# Antibody Fv design against Virulence-associated protein I

The target is Virulence-associated protein I: MSIPAGKNEMPAIHPGEILREEYLKPMGLSAHALAKALHVSPSRINEIVREQRGITADTALRLVRYFGGDAQSWLNMQTAYDLKMAEQDKQSINIIIPLSTDARNVEL

The starting Fv, numbered sequentially along each chain: VH: QVQLVQSGAEVKKPGSSVKVSCKASGGTDRRIRMHWVRQAPGQGLEYLGYISIYFGLFNYNEKFKGRVTITADKSTSTAYMELSSLRSEDTAVYYCARGETEKGVIDIDYWGQGTMVTVSS VL: DVVMTQSPLSLPVTLGQPASISCRSSQSLLQSGGINLLYWFQQRPGQSPRRLIYKASNRFSGVPDRFSGSGSGTDFTLKISRVEAEDVGVYYCMQTRTPIPTFGQGTKLEIK

Computed backbone of the complex, before any changes:
């Protein structure tokens, strides 16, 4: 169950945690108020801050229009989270035989 | 305890660039923003921008947009602030600062020692 | 931009007496949920700034109880109930209503 010592031991951080803890809470801004300001549904923002929905390019652009900053940075964080979560369950990946060792492409 | 150690003083000519480093030690919270604030001699505090060291999320004061670049190296817990096209009015002490994470607060509570940047011909 | 205006800019005070510093913002700092996004900092001579007050009235850990903050909306006050020698320095208010904070111009507190 646990990740072996010496590997990436830091837990994956969902972008919703950053939005909630570094933007909404410090600014006293509710998810509902943010959704109104961004012209998106409250469920979109609520699900993001509950870490149940990722940040899309559309959401990132709206966040940057409202808060400033850089949309690519939000998307980079989402990609890092997605990759880290996928790496925790590698069983479907590990059945893939690397091309360099794949005997199916070798002829007599 | 968190400590912030900045690179040494610099003397620069107008039109050049300066890059100030700020190394954090004693902290492990990945959510922490590193803030950059400057203070011209005998003047008040002026906010430049911030970066989330671990994730690279950043934002700049519009006054400095186009001249300031704030970056970080999460492997060394170091943030960098680069200011280009320097002018004499950019002469100031440049501070990095970070918050102690109290819930629901954007906090600026630990400050570096400051880096004097002097812009003169 | 949210402009922060402090008064007075210079505040000579007799040791042991109270001091009061005003900070006004060009926009309301009152957020939904009743939170005022206003901070106070102290900068002693030759030192980096240090935190005092968050969200208008809450002292940070380690800040003496002679410091108190009050106010709401656009008008805020920092009070020192009995000024001590170590309180000499410049006091700044800062707003965080916008993603990029802005500071007041500072109030220099001196002992008469």
């Amino acid at each position: 169950m646990s990740i072996p010592a010496g590997k990436n031991e830091m837990p994956a951080i969902h972008p919703g945690e950053i939005l909630r803890e570094e933007y909404l809470k410090p600014m006293g801004l509710s998810a509902h108020a943010l959704a109104k300001a961004l012209h998106v549904s409250p469920s979109r923002i609520n699900e993001i801050v509950r870490e149940q929905r990722g940040i899309t390019a559309d959401t990132a652009l709206r966040l940057v229009r409202y808060f400033g900053g850089d949309a690519q940075s939000w998307l980079n964080m989402q990609t890092a989270y997605d990759l880290k979560m996928a790496e925790q369950d590698k069983q479907s990946i590990n059945i893939i035989i690397p091309l360099s060792t794949d005997a199916r492409n070798v002829e007599l | 305890q968190v400590q912030l150690v900045q690179s040494g003083a610099e003397v620069k000519k107008p039109g050049s660039s300066v890059k100030v480093s700020c190394k954090a030690s004693g902290g492990t919270d990945r959510r922490i923003r590193m803030h950059w604030v400057r203070q011209a001699p005998g003047q008040g505090l002026e906010y430049l921008g911030y970066i989330s060291i671990y994730f690279g999320l950043f934002n700049y004061n519009e006054k400095f947009k186009g001249r300031v670049t704030i970056t970080a190296d999460k492997s060394t817990s170091t943030a960098y602030m680069e200011l280009s096209s320097l002018r004499s009015e950019d002469t100031a002490v440049y501070y990095c600062a970070r918050g102690e994470t109290e819930k629901g607060v954007i906090d600026i509570d630990y400050w570096g020692q400051g880096t004097m940047v002097t812009v003169s011909s | 931009d949210v402009v922060m205006t402090q008064s007075p800019l210079s505040l000579p005070v007799t040791l042991g007496q109270p001091a009061s510093i005003s900070c006004r913002s060009s926009q309301s700092l009152l957020q939904s949920g009743g939170i005022n996004l206003l901070y106070w900092f102290q900068q002693r001579p030759g030192q980096s700034p240090r935190r005092l007050i968050y969200k208008a009235s809450n002292r940070f850990s380690g800040v003496p109880d002679r410091f108190s903050g009050s106010g709401s909306g656009t008008d805020f006050t920092l009070k020192i109930s009995r000024v001590e020698a170590e309180d000499v320095g410049v006091y700044y208010c800062m707003q965080t209503r916008t993603p990029i904070p802005t500071f007041g111009q500072g109030t220099k507190l001196e002992i008469k």

All structures and binding outcomes here are computed predictions, not assay results.

## Round 1

With heavy-chain G56T/N59S, the binder is predicted to be far looser than the incumbent, our starting design. In the incumbent's CDR-H2, the G56 backbone hydrogen-bonds to target S73, while N59 bonds to the backbone of target F67 and G69 and lies against G68 and G69. The variant cannot be placed reliably, so its contacts are unknown. Serine may be too short to do the asparagine's job, though losing the glycine could also matter.

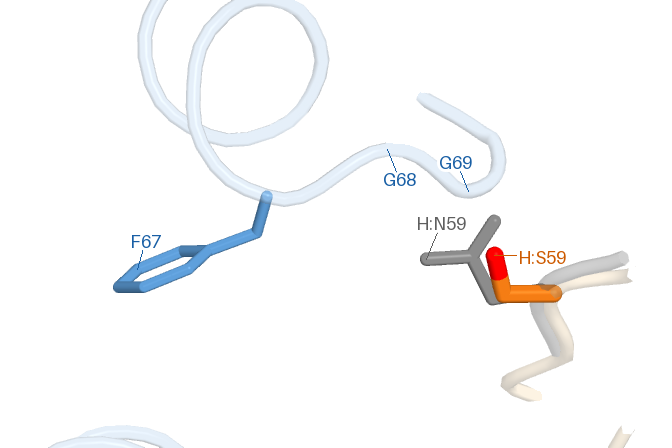
Heavy-chain N59S, with the old side chain gray and the new one orange, beside target F67, G68 and G69 in blue. Each close-up shows one of several predicted models, with close polar atoms joined by dashes; some don't hold up in repeat predictions, and the text doesn't count them.

## Round 2

Against the target, the heavy-chain R30M/G56Q variant is predicted to perform far worse than the incumbent. R30, in CDR-H1, rests on target M10 and I13 and hydrogen-bonds to the P11 backbone, despite the like charge of target K84 nearby. Methionine gives all this up and only grazes target I3. Heavy-chain Q56 keeps the backbone bond to target S73, but contacts with target I18, G28 and G69 are lost elsewhere. The missing arginine seems the likelier cause.

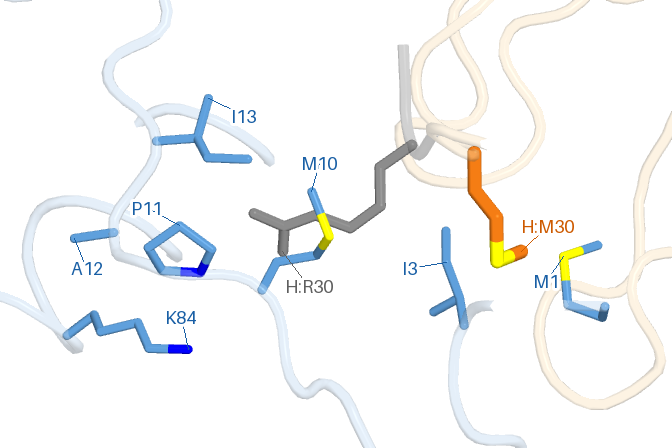
Heavy-chain R30M with target I3, M10, P11, I13 and K84.

## Round 3

Owing to heavy-chain R30V/N59Y, the modelled complex weakens greatly. Again there is no trustworthy placement to inspect. Valine cannot replace arginine's hydrogen bond to target P11, and tyrosine is probably too bulky to sit where asparagine meets target F67 through G69. Either change could be responsible.

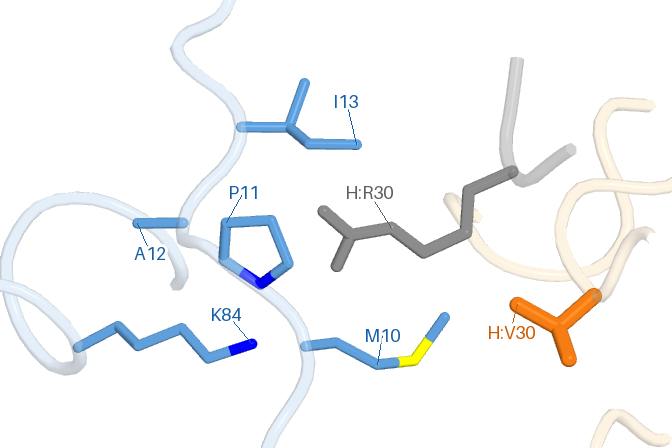
Heavy-chain R30V, laid onto the earlier design's pose, with target M10, P11, A12, I13 and K84.

## Round 4

In the heavy-chain Y54V/L57I variant, the predicted interaction with the target is weakened. Isoleucine keeps leucine's packing against target S73, W74 and M77 and adds Y23, while heavy-chain R31 picks up target E21. Valine, however, hardly reaches target M10, where the tyrosine rested, and heavy-chain R30 leaves M10 too. The contacts alone do not tell us whether that loss or isoleucine's different branching carries the cost.

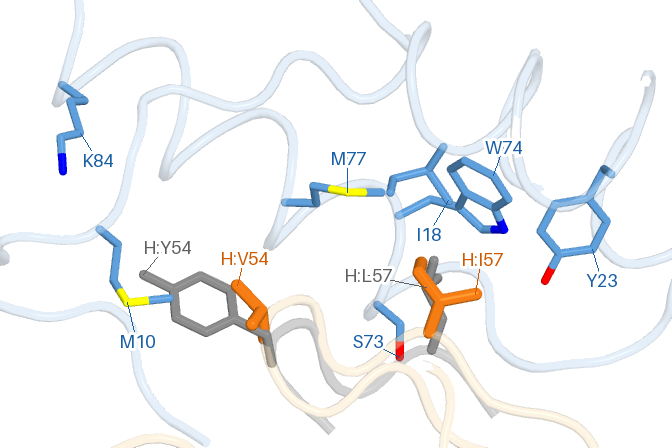
Heavy-chain Y54V/L57I with target M10, Y23, S73, W74 and M77.

## Round 5

Engineered into the incumbent, heavy-chain R31H/Y54T roughly preserves predicted binding, and the incumbent stays. Heavy-chain R31 forms a salt bridge with target E17 and packs against E17 and I18. Histidine instead hydrogen-bonds to E17 and E22 and lies against them and E21, so this acidic helix appears to accept another polar partner. Threonine only brushes target M10, and heavy-chain R30 again leaves it. Lost M10 packing may therefore not fully explain round 4, unless histidine compensates here.

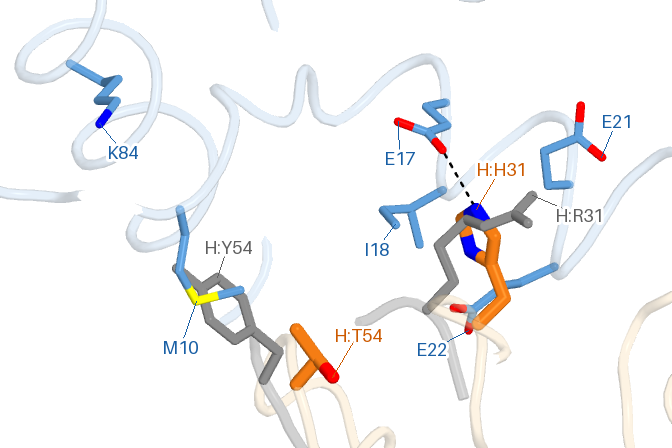
Heavy-chain R31H/Y54T with target M10, E17, I18, E21 and E22.

## Round 6

With heavy-chain G104N/I106F, the binder is predicted to be tighter, and it becomes the incumbent. In CDR-H3, G104 only skims target K25 and P26, whereas asparagine settles against P26. Phenylalanine keeps isoleucine's contact with that proline, and the intervening heavy-chain V105 now packs against target E22 and P26. Light-chain Q31 and S32 lose their hydrogen bonds to the backbone of target M27 and G28, respectively. Enclosing the nonpolar proline ring more fully plausibly outweighs those losses.

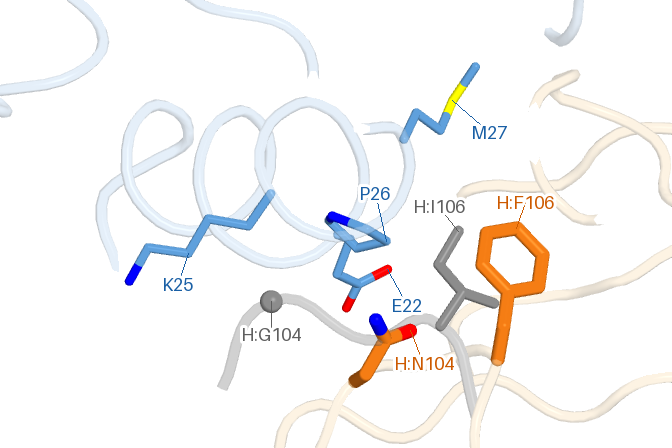
Heavy-chain G104N/I106F with target E22, K25, P26 and M27.

## Round 7

Against the target, heavy-chain R33Y/F106Y is computed to perform far worse than the incumbent. Heavy-chain R33 holds target E22 through a salt bridge and a hydrogen bond to its backbone. Tyrosine still bonds to and touches E22, but brings no charge. Meanwhile, heavy-chain Y106 moves from target P26 to M27, and its neighbour V105 also leaves P26.

Heavy-chain R31 gains a salt bridge to E22 while losing its packing against target E17 and I18, and light-chain Q31 returns to M27. These rearrangements seem a poor trade for the lost charge and proline cover.

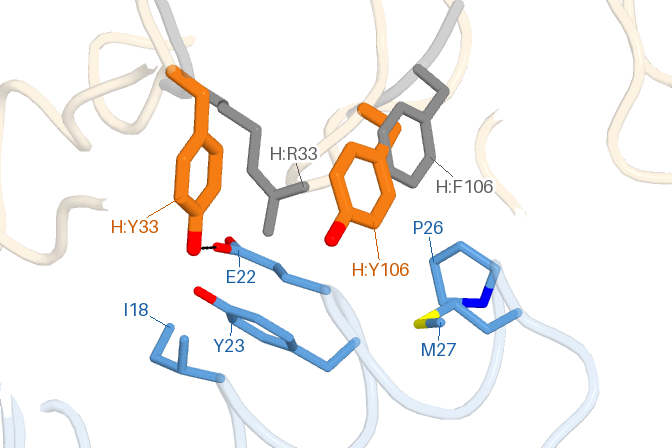
Heavy-chain R33Y/F106Y with target I18, E22, Y23, P26 and M27.

## Round 8

Owing to heavy-chain M34I/light-chain Q31R, the modelled complex strengthens, and both changes are carried forward. Light-chain Q31 touches target G28 and bonds to its backbone. The longer arginine bonds to the M27 backbone and lies along G28 and L29.

Heavy-chain position 34 makes no persistent target contact with either side chain, but it could act through its loop: heavy-chain R31 gains a salt bridge to target E22 and loses packing against E17, while R33 loses its bond to the E22 backbone. We cannot divide the credit between the changes.

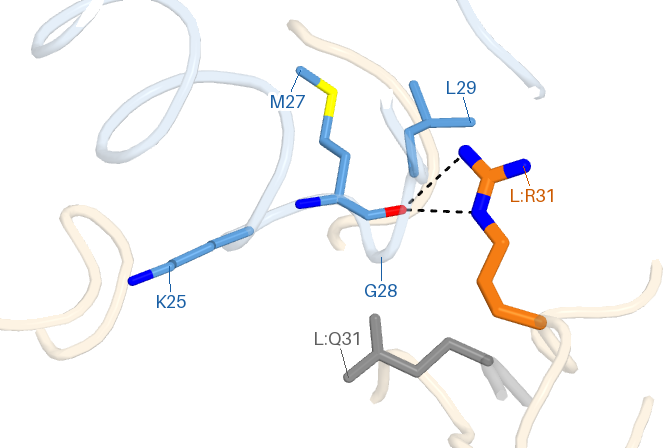
Light-chain Q31R with target K25, M27, G28 and L29.

## Round 9

In the heavy-chain F55L/L57V variant, the computed interaction is weaker than the incumbent's. Leucine at 55 still meets target I13, I18 and M77, as phenylalanine does. Valine at 57 keeps M77 but no longer reaches target S73 or W74, and the heavy-chain G56 backbone bond to S73 disappears. Both side chains shrink, so they probably fill this largely hydrophobic surface less well.

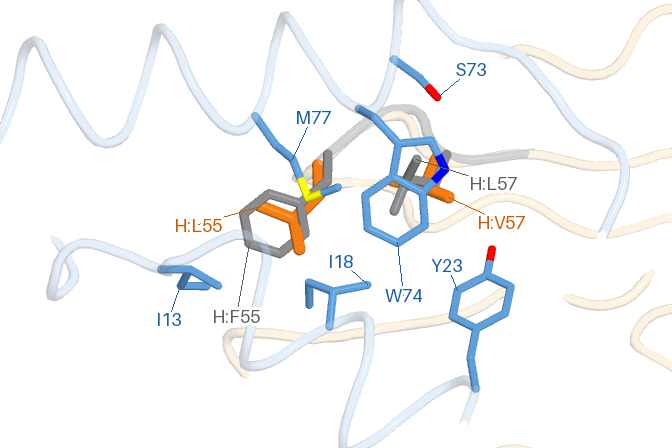
Heavy-chain F55L/L57V with target I13, I18, S73, W74 and M77.

## Round 10

Engineered into the incumbent, heavy-chain N104I/V105A greatly loosens predicted binding. Isoleucine loses asparagine's contact with target P26 and finds no lasting replacement. Alanine still touches P26 but lacks valine's reach to target E22. Heavy-chain R31 gains packing against target E21, which apparently cannot make up for a thinner CDR-H3 contact.

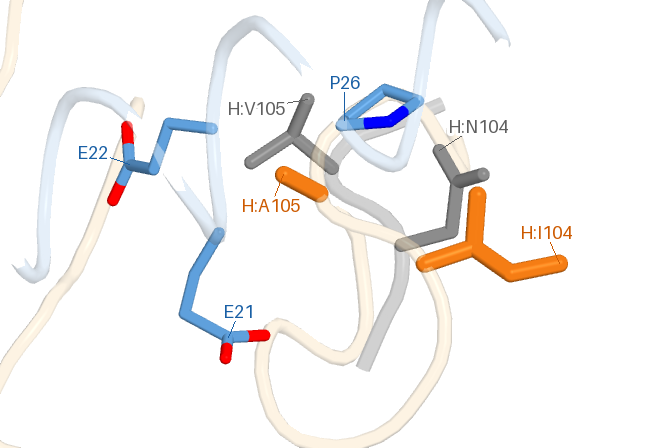
Heavy-chain N104I/V105A with target E21, E22 and P26.

## Round 11

With heavy-chain G27A/N104H, the binder is expected to be far looser than the incumbent. Histidine lies against target K25 instead of P26, while heavy-chain position 27 has no stable target contact before or after. Heavy-chain R33 regains its bond to the target E22 backbone, and R30 loses packing against target P11. Leaving P26 again accompanies a large loss, although replacing the glycine could also strain CDR-H1.

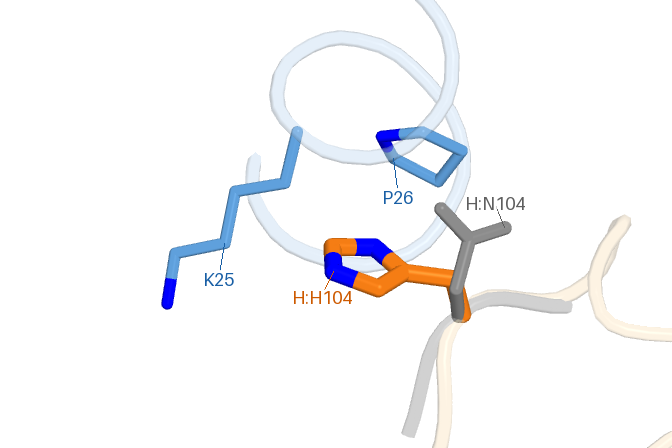
Heavy-chain N104H with target K25 and P26.

## Round 12

Against the target, heavy-chain F106I/light-chain R31Q is predicted to perform far worse than the incumbent. Both changes restore starting residues, and both keep the local contacts: isoleucine touches target P26, and glutamine bonds to the target M27 backbone and lies along G28 and L29. The difference shows next door. Heavy-chain N104 slips from P26 to target K25, and V105 loses target E22 and P26. This suggests that the phenylalanine helps hold its CDR-H3 neighbours against the target.

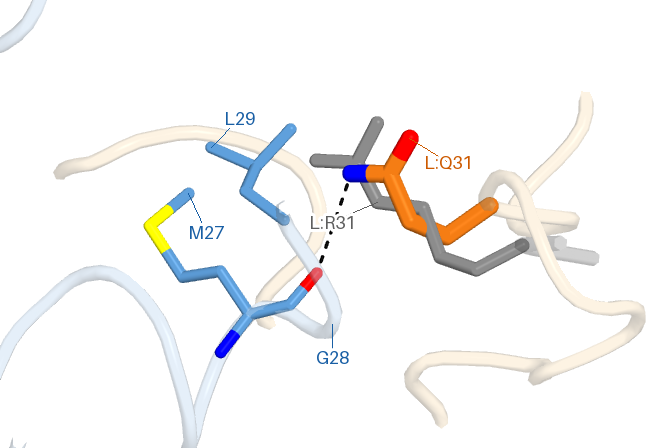
Light-chain R31Q with target M27, G28 and L29.

## Round 13

With heavy-chain G56D/light-chain R31Q, the modelled complex stays about as strong as before, and the incumbent is retained. Aspartate keeps glycine's backbone bond to target S73. Glutamine keeps arginine's contacts with target M27 and G28 but loses L29, while heavy-chain Y54 and L57 pick up target M10 and Y23, respectively. Unless the aspartate is compensating, the light-chain arginine contributes little, which points to F106I as the main problem in round 12.

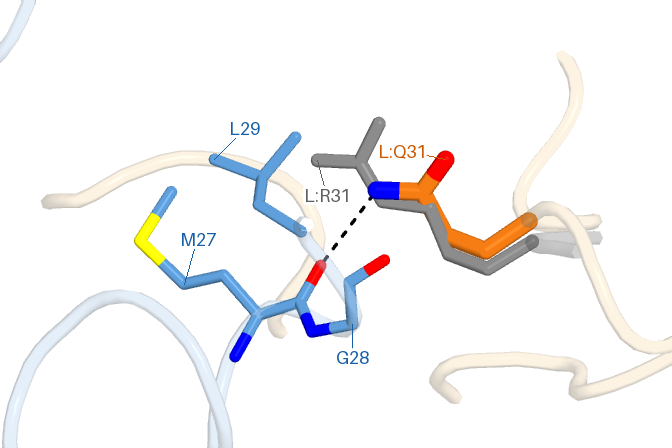
Light-chain R31Q beside target M27, G28 and L29.

## Round 14

In the heavy-chain V105T/light-chain P99F variant, the predicted interaction is greatly weakened. Threonine is about valine's size but more polar, and it maintains neither the target E22 nor the P26 contact. In CDR-L3, proline packs against target M27 and F67, whereas phenylalanine keeps M27 and trades F67 for Y23. Elsewhere, light-chain R31 leaves target L29, and the heavy chain gains contacts with target E21 and M10. Poorer cover of P26 fits the earlier rounds, but the bulky new ring may contribute too.

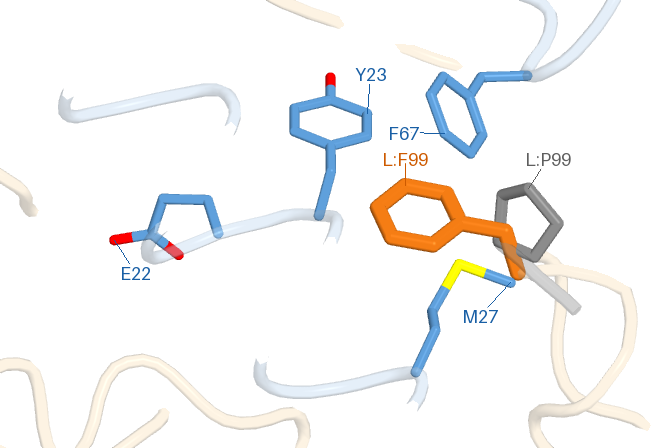
Light-chain P99F with target E22, Y23, M27 and F67.

## Round 15

Engineered into the incumbent, heavy-chain Y54N/F55Y tightens predicted binding, and the variant takes over. Y54 has no lasting target contact at this stage, whereas asparagine rests against target M10. Tyrosine at 55 keeps phenylalanine's packing against target I13, I18 and M77 and adds a hydrogen bond to E22.

Heavy-chain R31, L57 and F58 gain packing against target E21, Y23 and S73, respectively, although the G56 backbone bond is lost. Adding a polar contact while keeping the aromatic ring is an attractive explanation, but the asparagine may share the credit.

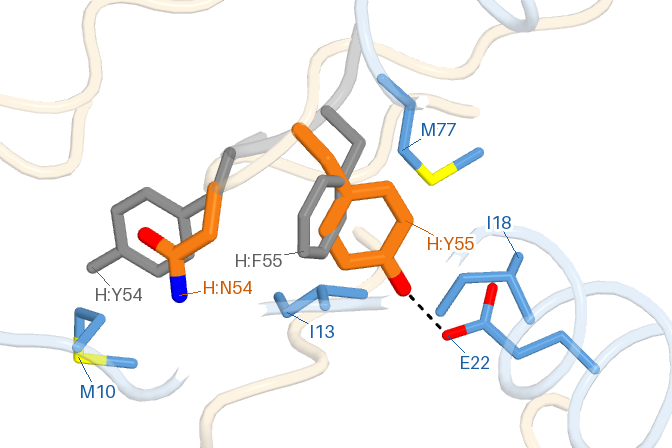
Heavy-chain Y54N/F55Y with target M10, I13, I18, E22 and M77.

## Round 16

With heavy-chain N59I/light-chain R31Q, the binder is predicted to be far looser than the incumbent. No reliable binding arrangement emerges. Isoleucine's side chain cannot make asparagine's hydrogen bonds to the backbone of target F67 and G69. Glutamine stood in for arginine at target M27 and G28 in round 13, so suspicion falls on N59I.

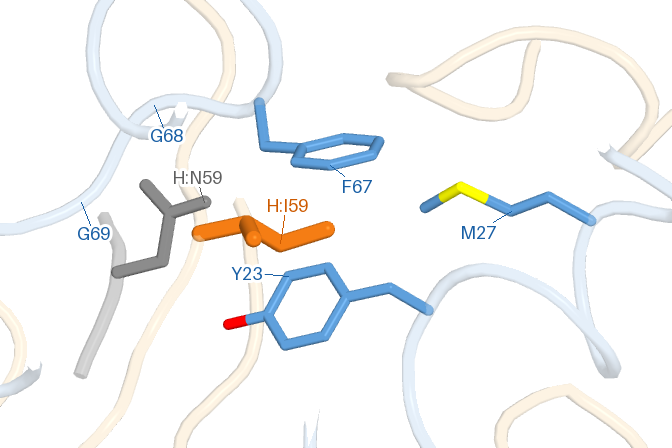
Heavy-chain N59I with target Y23, M27, F67, G68 and G69.

## The final design

The best design is the round 15 incumbent, which is predicted to bind far better than the start. It carries heavy-chain M34I/Y54N/F55Y/G104N/I106F and light-chain Q31R.

Its sequence: VH: QVQLVQSGAEVKKPGSSVKVSCKASGGTDRRIRIHWVRQAPGQGLEYLGYISINYGLFNYNEKFKGRVTITADKSTSTAYMELSSLRSEDTAVYYCARGETEKNVFDIDYWGQGTMVTVSS VL: DVVMTQSPLSLPVTLGQPASISCRSSQSLLRSGGINLLYWFQQRPGQSPRRLIYKASNRFSGVPDRFSGSGSGTDFTLKISRVEAEDVGVYYCMQTRTPIPTFGQGTKLEIK

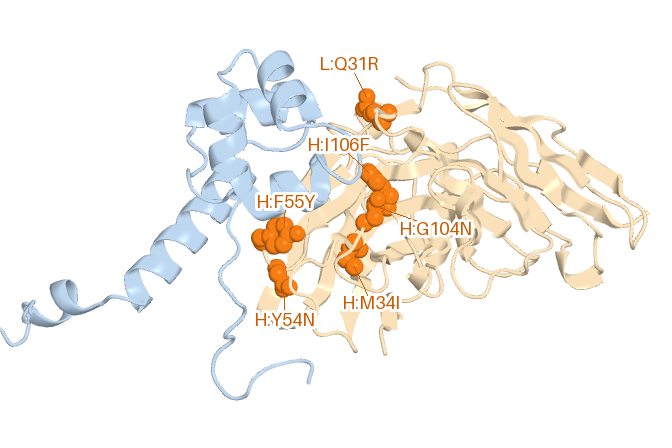
The whole final complex, with the target pale blue, the binder pale orange and the side chains that differ from the start as orange spheres.

## What this target wants

Because the changes come in pairs, preferences at single positions remain inferences. The predictions most consistently favor asparagine at heavy-chain 59, a compact hydrogen-bonding partner for the backbone of target F67 and G69. Every variant with serine, tyrosine or isoleucine there loses a reliable placement. They also favor enclosing target P26 with heavy-chain N104, nonpolar V105 and aromatic F106. All variants that subsequently alter this set fare far worse, even with changes as modest as V105T or F106Y.

Along the acidic helix bearing target E17, E21 and E22, the predictions favor positive charges and hydrogen-bond donors: heavy-chain R30, R31 and R33, and the Y55 hydroxyl. Histidine appears acceptable at 31, but variants lacking R30 or R33 do poorly. The hydrophobic surface of target I13, I18, W74 and M77 appears to suit an aromatic ring at heavy-chain 55 and leucine at 57. Light-chain P99 and R31 cover target F67 and the M27 loop, with glutamine a plausible alternative to that arginine.

On these predictions, the things to avoid are replacing heavy-chain N59, removing the charge at heavy-chain 30 or 33, shrinking heavy-chain 55 and 57 together, and drawing CDR-H3 away from target P26.